Antibody variants against 2,4-dihydroxyhept-2-ene-1,7-dioic acid aldolase

The target is 2,4-dihydroxyhept-2-ene-1,7-dioic acid aldolase from Pseudomonadota: MSLNATAHVPTDTPGRYIGRLCKHFAHKLPVSHDETSGRIEFDGGVCLLKAENQGLSLRVESAREETLERLKQVVASHFERFAWQEALQLDWQ

The starting antibody Fv, with its heavy (HC) and light (LC) chains each numbered sequentially: VH: QVQLVQSGAEVKKPGASVKVSCKAFGYTFTTHEIHWVRQAPGQGLEWVGWINPDEGLINYAQKFQGRVTMTRDTSISTAYMELSRLRSDDTAVYYCARFDFLQLSLDIWGQGTMVTVSS VL: DIQMTQSPSSVSASVGDRVTIACRASESIKLNLNWYQQRPGKAPQLLIYAISKLQSGVPSRFSGSGSGTDFTLTINSLQPEDFATYYCQQSGSLRLTFGGGTKLEIK

Backbone model:
């Protein structure tokens, strides 16, 4: 039983954001990534990243609603700080 | 063992500039933002801005835009904040603090640097 | 920028009392509310993050609650070392803002 949320951000550089996000968390968390995909294993959940549909797709999953909401905030905060000069924001569905 | 150590107190005249340093110990300097927060005597905390030491990305509070410059030297694990065109109401203790992305909070603070601006 | 309003600005209480401090955000900050303690002459220290999570080493007499825009810090069984100023702070945006602070004085 896993809850999830997804977001999609149009960008010409999805691989750049995948790399930056994954590199940042790799010093604390189990992370795997390549040029088009990434996986970040948080305590109690996971974030999946994929370059697709002319942008970046993000998915967070957790068994607990409280943890899911926290992962959404952590991932969005981190991404938006990297992307603030482009004014990109995540809109979770 | 994790700590931030700041440079010593400064006395400046109006119109001058000041550069405060913040040296990081006990963690990998490039893994966390450094935020600057100031506190005028008897007043609350006022956020000045942040720097991402890995890439040098910055974001400044609107009030300080055009007067503050945040930089870093990763070879010595040190962040800097320079404030120019000083005026008496810039008199404050200036803190550096580490921002943790998992907690989304300022988890480690420097000891503060008193900057006094007087004629 | 998101404005943070704290109340009261000061409170006097006795050792053993229960004290509550309120914090209100000008717009929803979801879970992104932190509390700091600043003892006289010292740097602030992180007390609570994510509304209710205690930082390592913080005694269990401290608790945080709230949601959205309204938040509360509670100190149960006040101790002499709790004499300090308390600040709420939002990290719901890239630009952080602090509440005005609440000075806790022990009678």
């Amino acid at each position: 039983m896993s809850l999830n949320a997804t977001a999609h951000v149009p960008t010409d550089t999805p691989g750049r954001y995948i790399g930056r996000l994954c590199k940042h968390f790799a010093h604390k968390l189990p992370v795997s990534h390549d040029e088009t995909s990434g996986r970040i294993e948080f305590d109690g959940g996971v974030c999946l990243l994929k370059a697709e549909n002319q942008g970046l797709s993000l998915r967070v999953e957790s068994a607990r609603e409280e943890t899911l909401e926290r992962l959404k905030q952590v991932v969005a905060s981190h991404f938006e700080r990297f992307a603030w000069q482009e004014a990109l924001q995540l809109d979770w569905q | 063992q994790v700590q931030l150590v700041q440079s010593g107190a400064e006395v400046k005249k109006p119109g001058a500039s000041v550069k405060v340093s913040c040296k990081a110990f006990g963690y990998t300097f490039t893994t966390h933002e450094i935020h600057w927060v100031r506190q005028a005597p008897g007043q609350g905390l006022e956020w000045v801005g942040w720097i991402n030491p890995d890439e040098g990305l910055i974001n400044y509070a609107q009030k300080f835009q055009g007067r503050v410059t945040m930089t870093r030297d990763t070879s010595i694990s040190t962040a800097y904040m320079e404030l120019s065109r000083l005026r008496s109401d810039d008199t404050a203790v200036y803190y550096c603090a580490r921002f943790d992305f998992l907690q989304l909070s300022l988890d480690i603070w420097g000891q503060g640097t008193m900057v006094t601006v007087s004629s | 920028d998101i404005q943070m309003t704290q109340s009261p600005s000061s409170v006097s209480a006795s050792v053993g009392d229960r004290v509550t401090i309120a914090c209100r955000a000008s717009e929803s900050i979801k879970l992104n509310l932190n509390w700091y303690q600043q003892r006289p002459g010292k740097a602030p220290q992180l007390l609570i993050y994510a509304i209710s999570k205690l930082q390592s080493g913080v005694p269990s007499r401290f608790s945080g609650s709230g949601s959205g825009t309204d938040f509360t810090l509670t100190i149960n069984s006040l101790q002499p070392e709790d004499f300090a100023t308390y600040y709420c702070q939002q990290s719901g945006s890239l630009r952080l803002t602090f509440g005005g602070g609440t000075k806790l004085e022990i009678k």

All structures and binding outcomes here are computed predictions, and none is measured.

Problem: What does HC N59V, in CDR-H2, do to the starting design?

Solution: It is predicted to be harmless but no help. HC Asn59 only grazes target Trp84, whereas valine rests against it. However, HC Trp50 and Ile58 lose their contacts with that tryptophan, and HC Leu57 leaves target Phe82, so gain and loss may cancel. The start remains the running best.

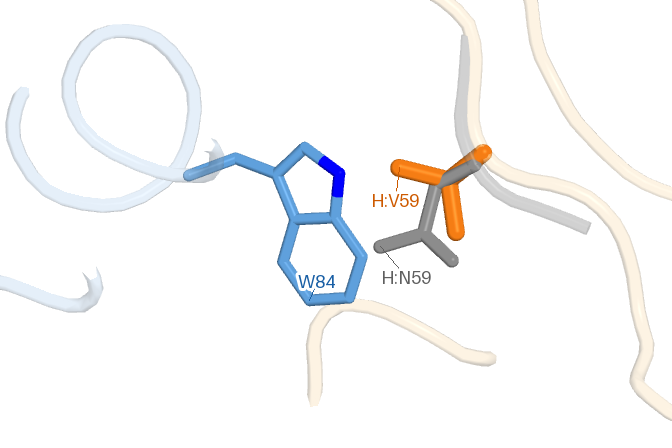
HC N59V beside target Trp84, with the old side chain gray, the new one orange and the target blue. Each close-up shows one of several predicted models, with close polar atoms joined by dashes; the text follows the consensus of the predictions, so the two can differ.

Problem: What follows from pairing HC L57G in CDR-H2 with HC D100L in CDR-H3?

Solution: The pair is expected to hurt badly. In the running best, HC Leu57 lies against target Phe82 and HC Asp100 forms a salt bridge with target Lys28. The edits remove that greasy side chain and that charge, but the variant cannot be placed reliably on the target, and neither edit can be singled out.

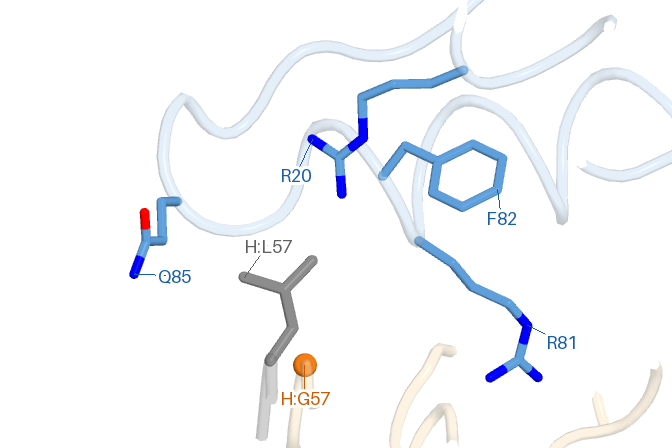
HC L57G with target Arg20, Arg81, Phe82 and Gln85.

Problem: How does CDR-H3 respond to HC F101N with HC L104E?

Solution: This variant is predicted to be very harmful, with no dependable binding geometry. Beforehand, HC Phe101 meets target His24, His78 and Arg81, while HC Leu104 covers target Gln73, Val74 and Ser77. Polar replacements may be costly to bury against these helices.

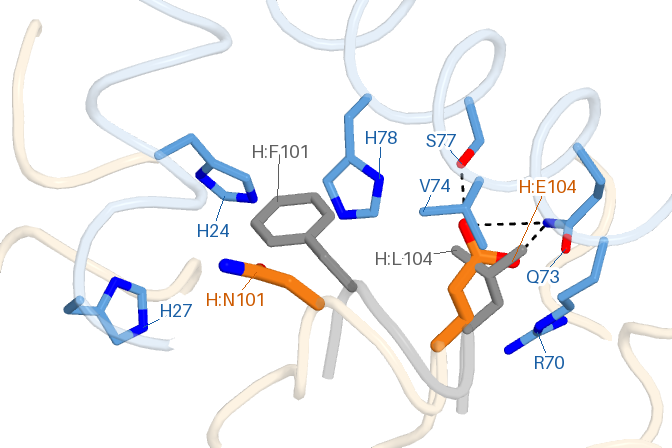
HC F101N and L104E with target His24, Gln73, Val74, Ser77 and His78.

Problem: What about HC D54E in CDR-H2 together with LC L94K in CDR-L3?

Solution: Little change is expected, and neither edit is kept. The longer acid preserves the salt bridge to target Lys23, while lysine only skims target Arg81 and Trp84, where LC Leu94 sat closely. HC Leu102 gains target Leu29, perhaps offsetting this and the loss of heavy-chain contacts with target Trp84 and Ser77.

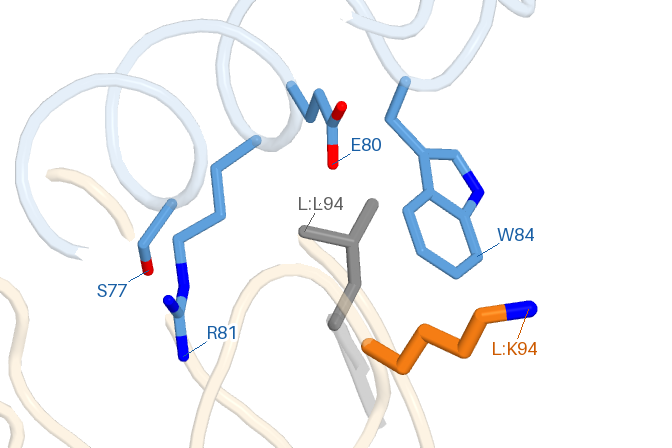
LC L94K with target Ser77, Glu80, Arg81 and Trp84.

Problem: Suppose CDR-H3 takes HC F101Q and HC L104D. What happens?

Solution: The prediction is severe harm, and no credible complex emerges. The aromatic ring by target His78 and the leucine over target Val74 again give way to an amide and an acid. Because both change together, either position could be responsible.

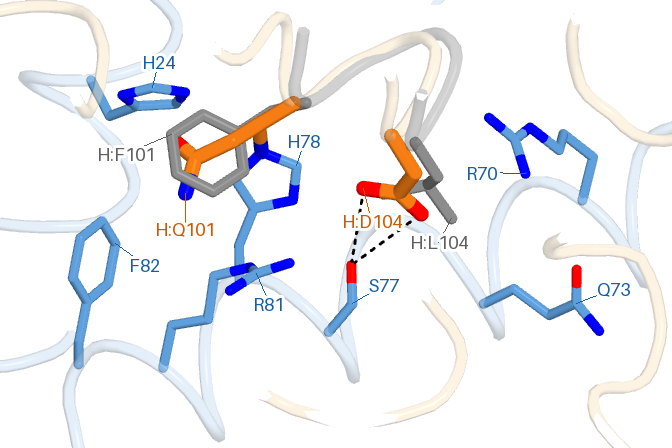
HC F101Q and L104D with target His24, Gln73, Ser77, His78 and Arg81.

Problem: How does a variant with HC N59L and HC L104F fare?

Solution: It is expected to hurt greatly, and its placement is uncertain. Phenylalanine keeps HC position 104 hydrophobic but may be too bulky against target Gln73, Val74 and Ser77. The new leucine, replacing an asparagine near target Trp84, could share the blame.

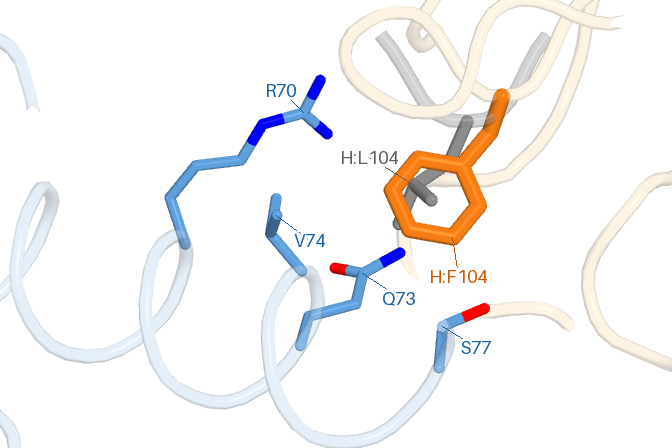
HC L104F with target Arg70, Gln73, Val74 and Ser77.

Problem: What is the effect of LC L31K alone, in CDR-L1?

Solution: This edit is predicted to be harmful. LC Leu31 leans on target Glu69, yet lysine forms no salt bridge there and merely brushes target Glu66, Arg70 and Gln73. HC Leu104 also loses target Gln73. Nonpolar packing seems to suit this spot better than a positive charge, despite the nearby acids.

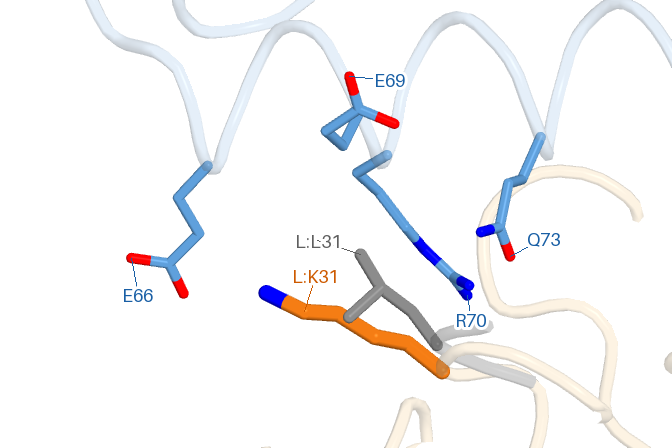
LC L31K with target Glu66, Glu69, Arg70 and Gln73.

Problem: What comes of HC T31H in CDR-H1 combined with HC F101G in CDR-H3?

Solution: Together they are expected to help, and this variant becomes the running best. Histidine keeps threonine's contact with target His27. Glycine gives up the ring's packing and comes only lightly against target Val74 and His78. The contacts do not explain the gain, though glycine might let the loop relax, and neither edit can be credited alone. Since the ring is dispensable here, suspicion for the earlier losses shifts toward HC position 104.

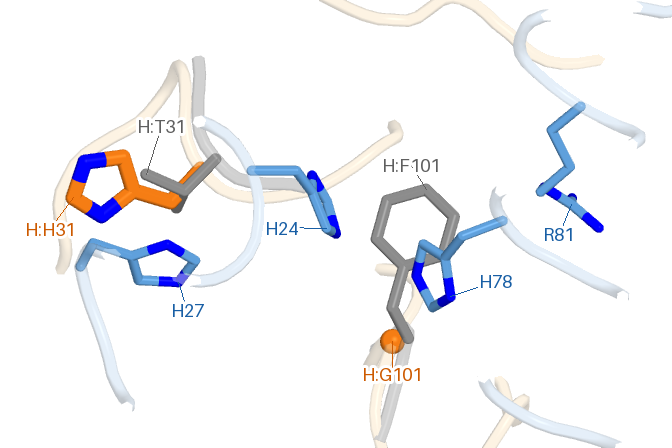
HC F101G and T31H with target His24, His27, His78 and Arg81.

Problem: On this new running best, what do HC F99I and HC L102I in CDR-H3 do?

Solution: They are predicted to be very harmful, leaving no trustworthy model of the complex. Before the edits, HC Phe99 rests on target Arg81 and HC Leu102 nestles among target Phe25, Lys28 and Phe42. Isoleucine is also hydrophobic but branches next to the backbone, so shape probably matters at one or both sites.

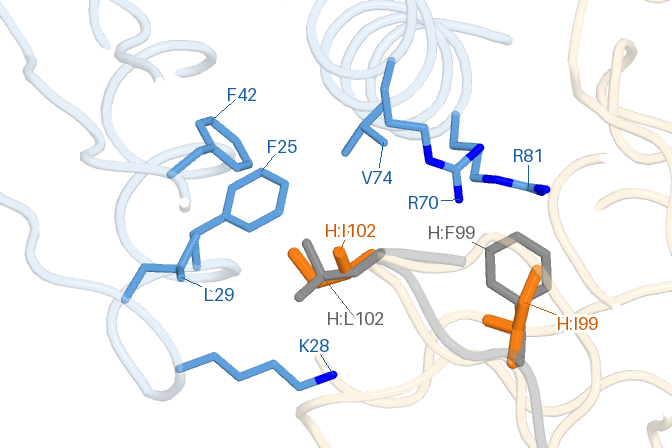
HC L102I and F99I with target Phe25, Lys28, Phe42 and Arg81.

Problem: Where does HC L104V lead on its own?

Solution: It is expected to hurt a great deal. Valine touches target Gln73, Val74 and Ser77 just as leucine does, so the contacts offer no explanation. The shorter, beta-branched side chain may fit less snugly or strain the loop. This variant isolates the position's sensitivity.

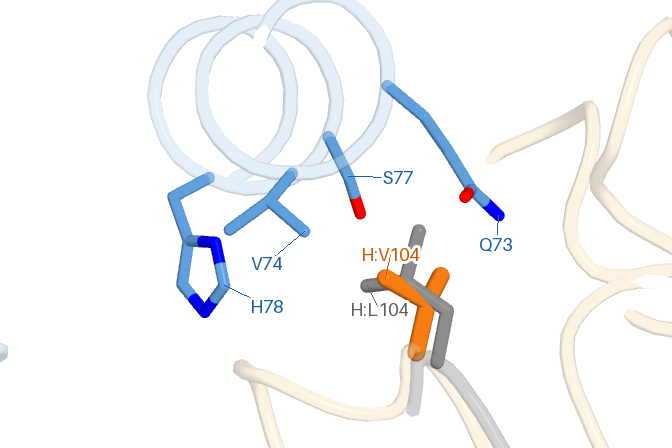
HC L104V with target Gln73, Val74, Ser77 and His78.

Problem: How do the neighboring CDR-H2 edits HC L57I and HC I58V turn out?

Solution: The pair is predicted to be harmful. HC position 57 trades its packing on target Phe82 for glancing contact with target Arg20 and Trp84, and HC position 58 loses its backbone hydrogen bond to that tryptophan. Modest side-chain changes may thus shift the backbone itself.

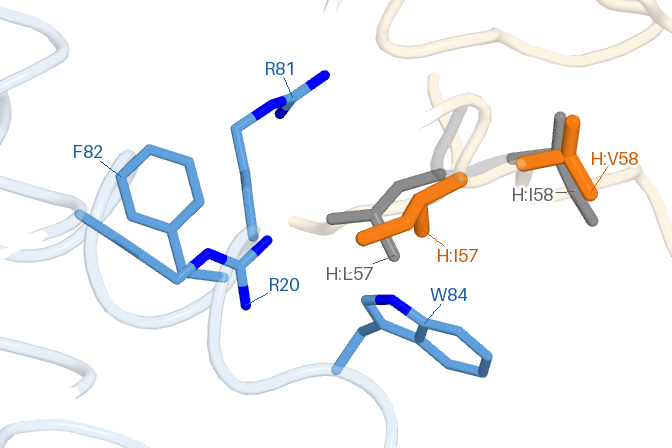
HC L57I and I58V with target Arg20, Arg81, Phe82 and Trp84.

Problem: What does LC N32S do in CDR-L1?

Solution: It is predicted to be helpful and joins the running best. Serine retains asparagine's hydrogen bond to target Gln73, while LC Ile29 and LC Leu31 gain backbone hydrogen bonds to the same residue. The smaller side chain plausibly lets the loop settle closer.

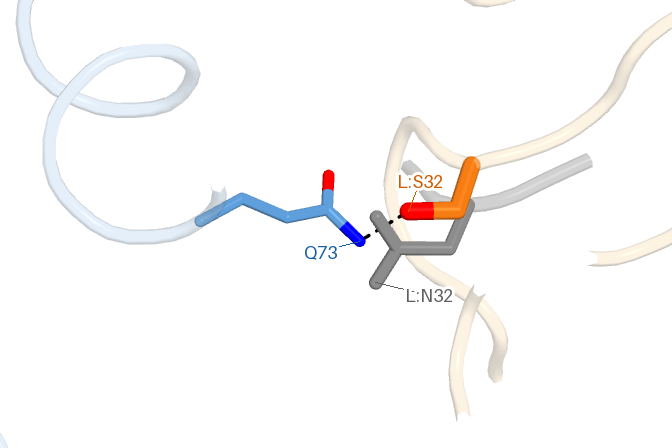
LC N32S with target Gln73.

Problem: What happens with HC E55Y in CDR-H2?

Solution: The edit is expected to be neutral and is not carried forward. HC Glu55 forms a salt bridge with target Arg20 and touches target Phe82. Tyrosine lies against both, and HC Trp50 gains contact with target Trp84, so packing may compensate for the lost charge pair.

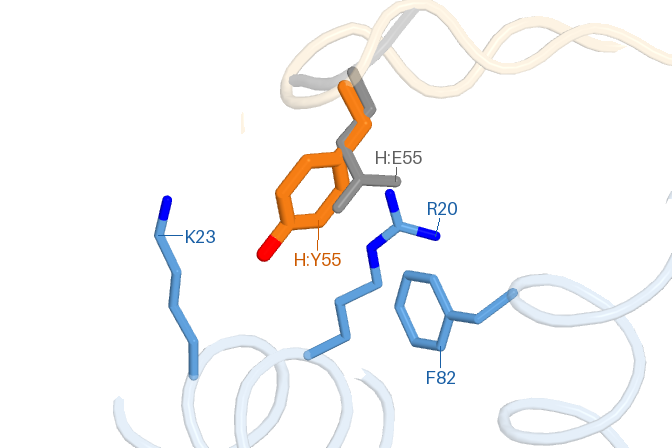
HC E55Y with target Arg20, Lys23 and Phe82.

Problem: How does HC L57G fare alongside LC L94F?

Solution: This combination is expected to hurt. Glycine abandons target Phe82, and phenylalanine keeps target Arg81 and Trp84 but loses target Glu80. Backbone hydrogen bonds also vanish, from HC Ile58 to target Trp84 and from LC Ile29 and Leu31 to target Gln73. Every variant replacing HC Leu57 does worse, though always with another edit present.

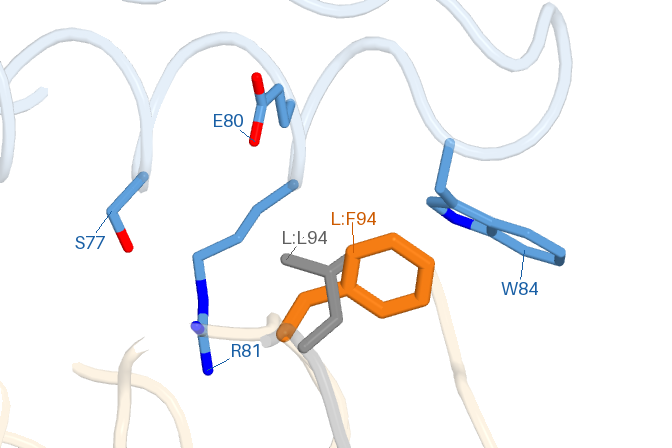
LC L94F with target Ser77, Glu80, Arg81 and Trp84.

Problem: What results from HC I58F with HC D100E?

Solution: The pair is predicted to be helpful, and both edits are kept. By now HC Asp100 has no stable target contact, and glutamate, probably through its longer reach, restores the salt bridge to target Lys28. HC Phe58 preserves the backbone hydrogen bond to target Trp84, and HC Trp50 regains its contact there. Either edit could supply the benefit.

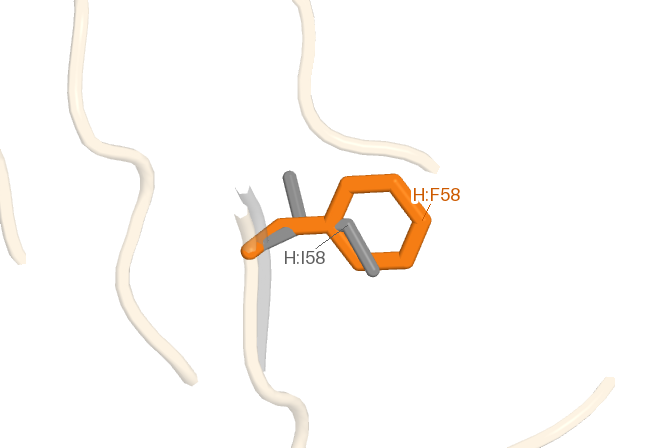
HC I58F, with no target residue near enough to be drawn.

The overall best carries HC T31H, I58F, D100E and F101G with LC N32S, and is predicted to bind far better than the start: VH: QVQLVQSGAEVKKPGASVKVSCKAFGYTFTHHEIHWVRQAPGQGLEWVGWINPDEGLFNYAQKFQGRVTMTRDTSISTAYMELSRLRSDDTAVYYCARFEGLQLSLDIWGQGTMVTVSS VL: DIQMTQSPSSVSASVGDRVTIACRASESIKLSLNWYQQRPGKAPQLLIYAISKLQSGVPSRFSGSGSGTDFTLTINSLQPEDFATYYCQQSGSLRLTFGGGTKLEIK

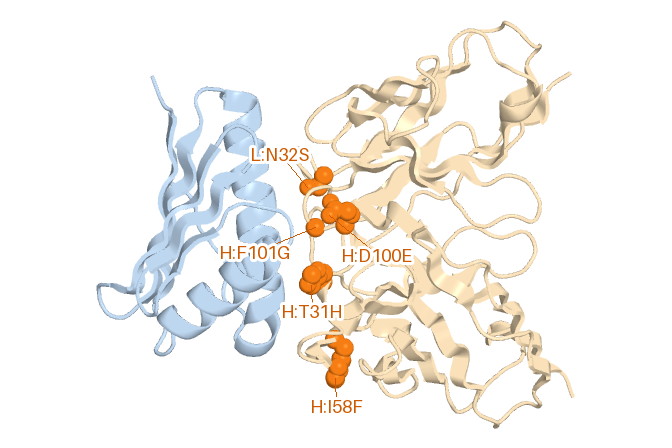
The final complex, with the target pale blue, the binder pale orange and side chains that differ from the start as orange spheres.

What, then, does this target want? In CDR-H3, the predictions most clearly favor leucine at HC 104, against target Val74 and Ser77. Paired edits also support HC Leu102 by target Phe25 and Phe42, HC Phe99 on target Arg81, glutamate at HC 100 reaching target Lys28, and glycine at HC 101 alongside histidine at HC 31.

Around that loop, they favor leucine at LC 31 and a small hydrogen-bonding serine at LC 32 by target Gln73, with HC Leu57 on target Phe82 and HC Phe58 keeping its backbone bond to target Trp84. HC positions 54, 55 and 59 and LC 94 each tolerate at least one replacement. The predictions argue against lysine at LC 31, against acidic, bulkier or shorter residues at HC 104, and against treating hydrophobic side chains as interchangeable.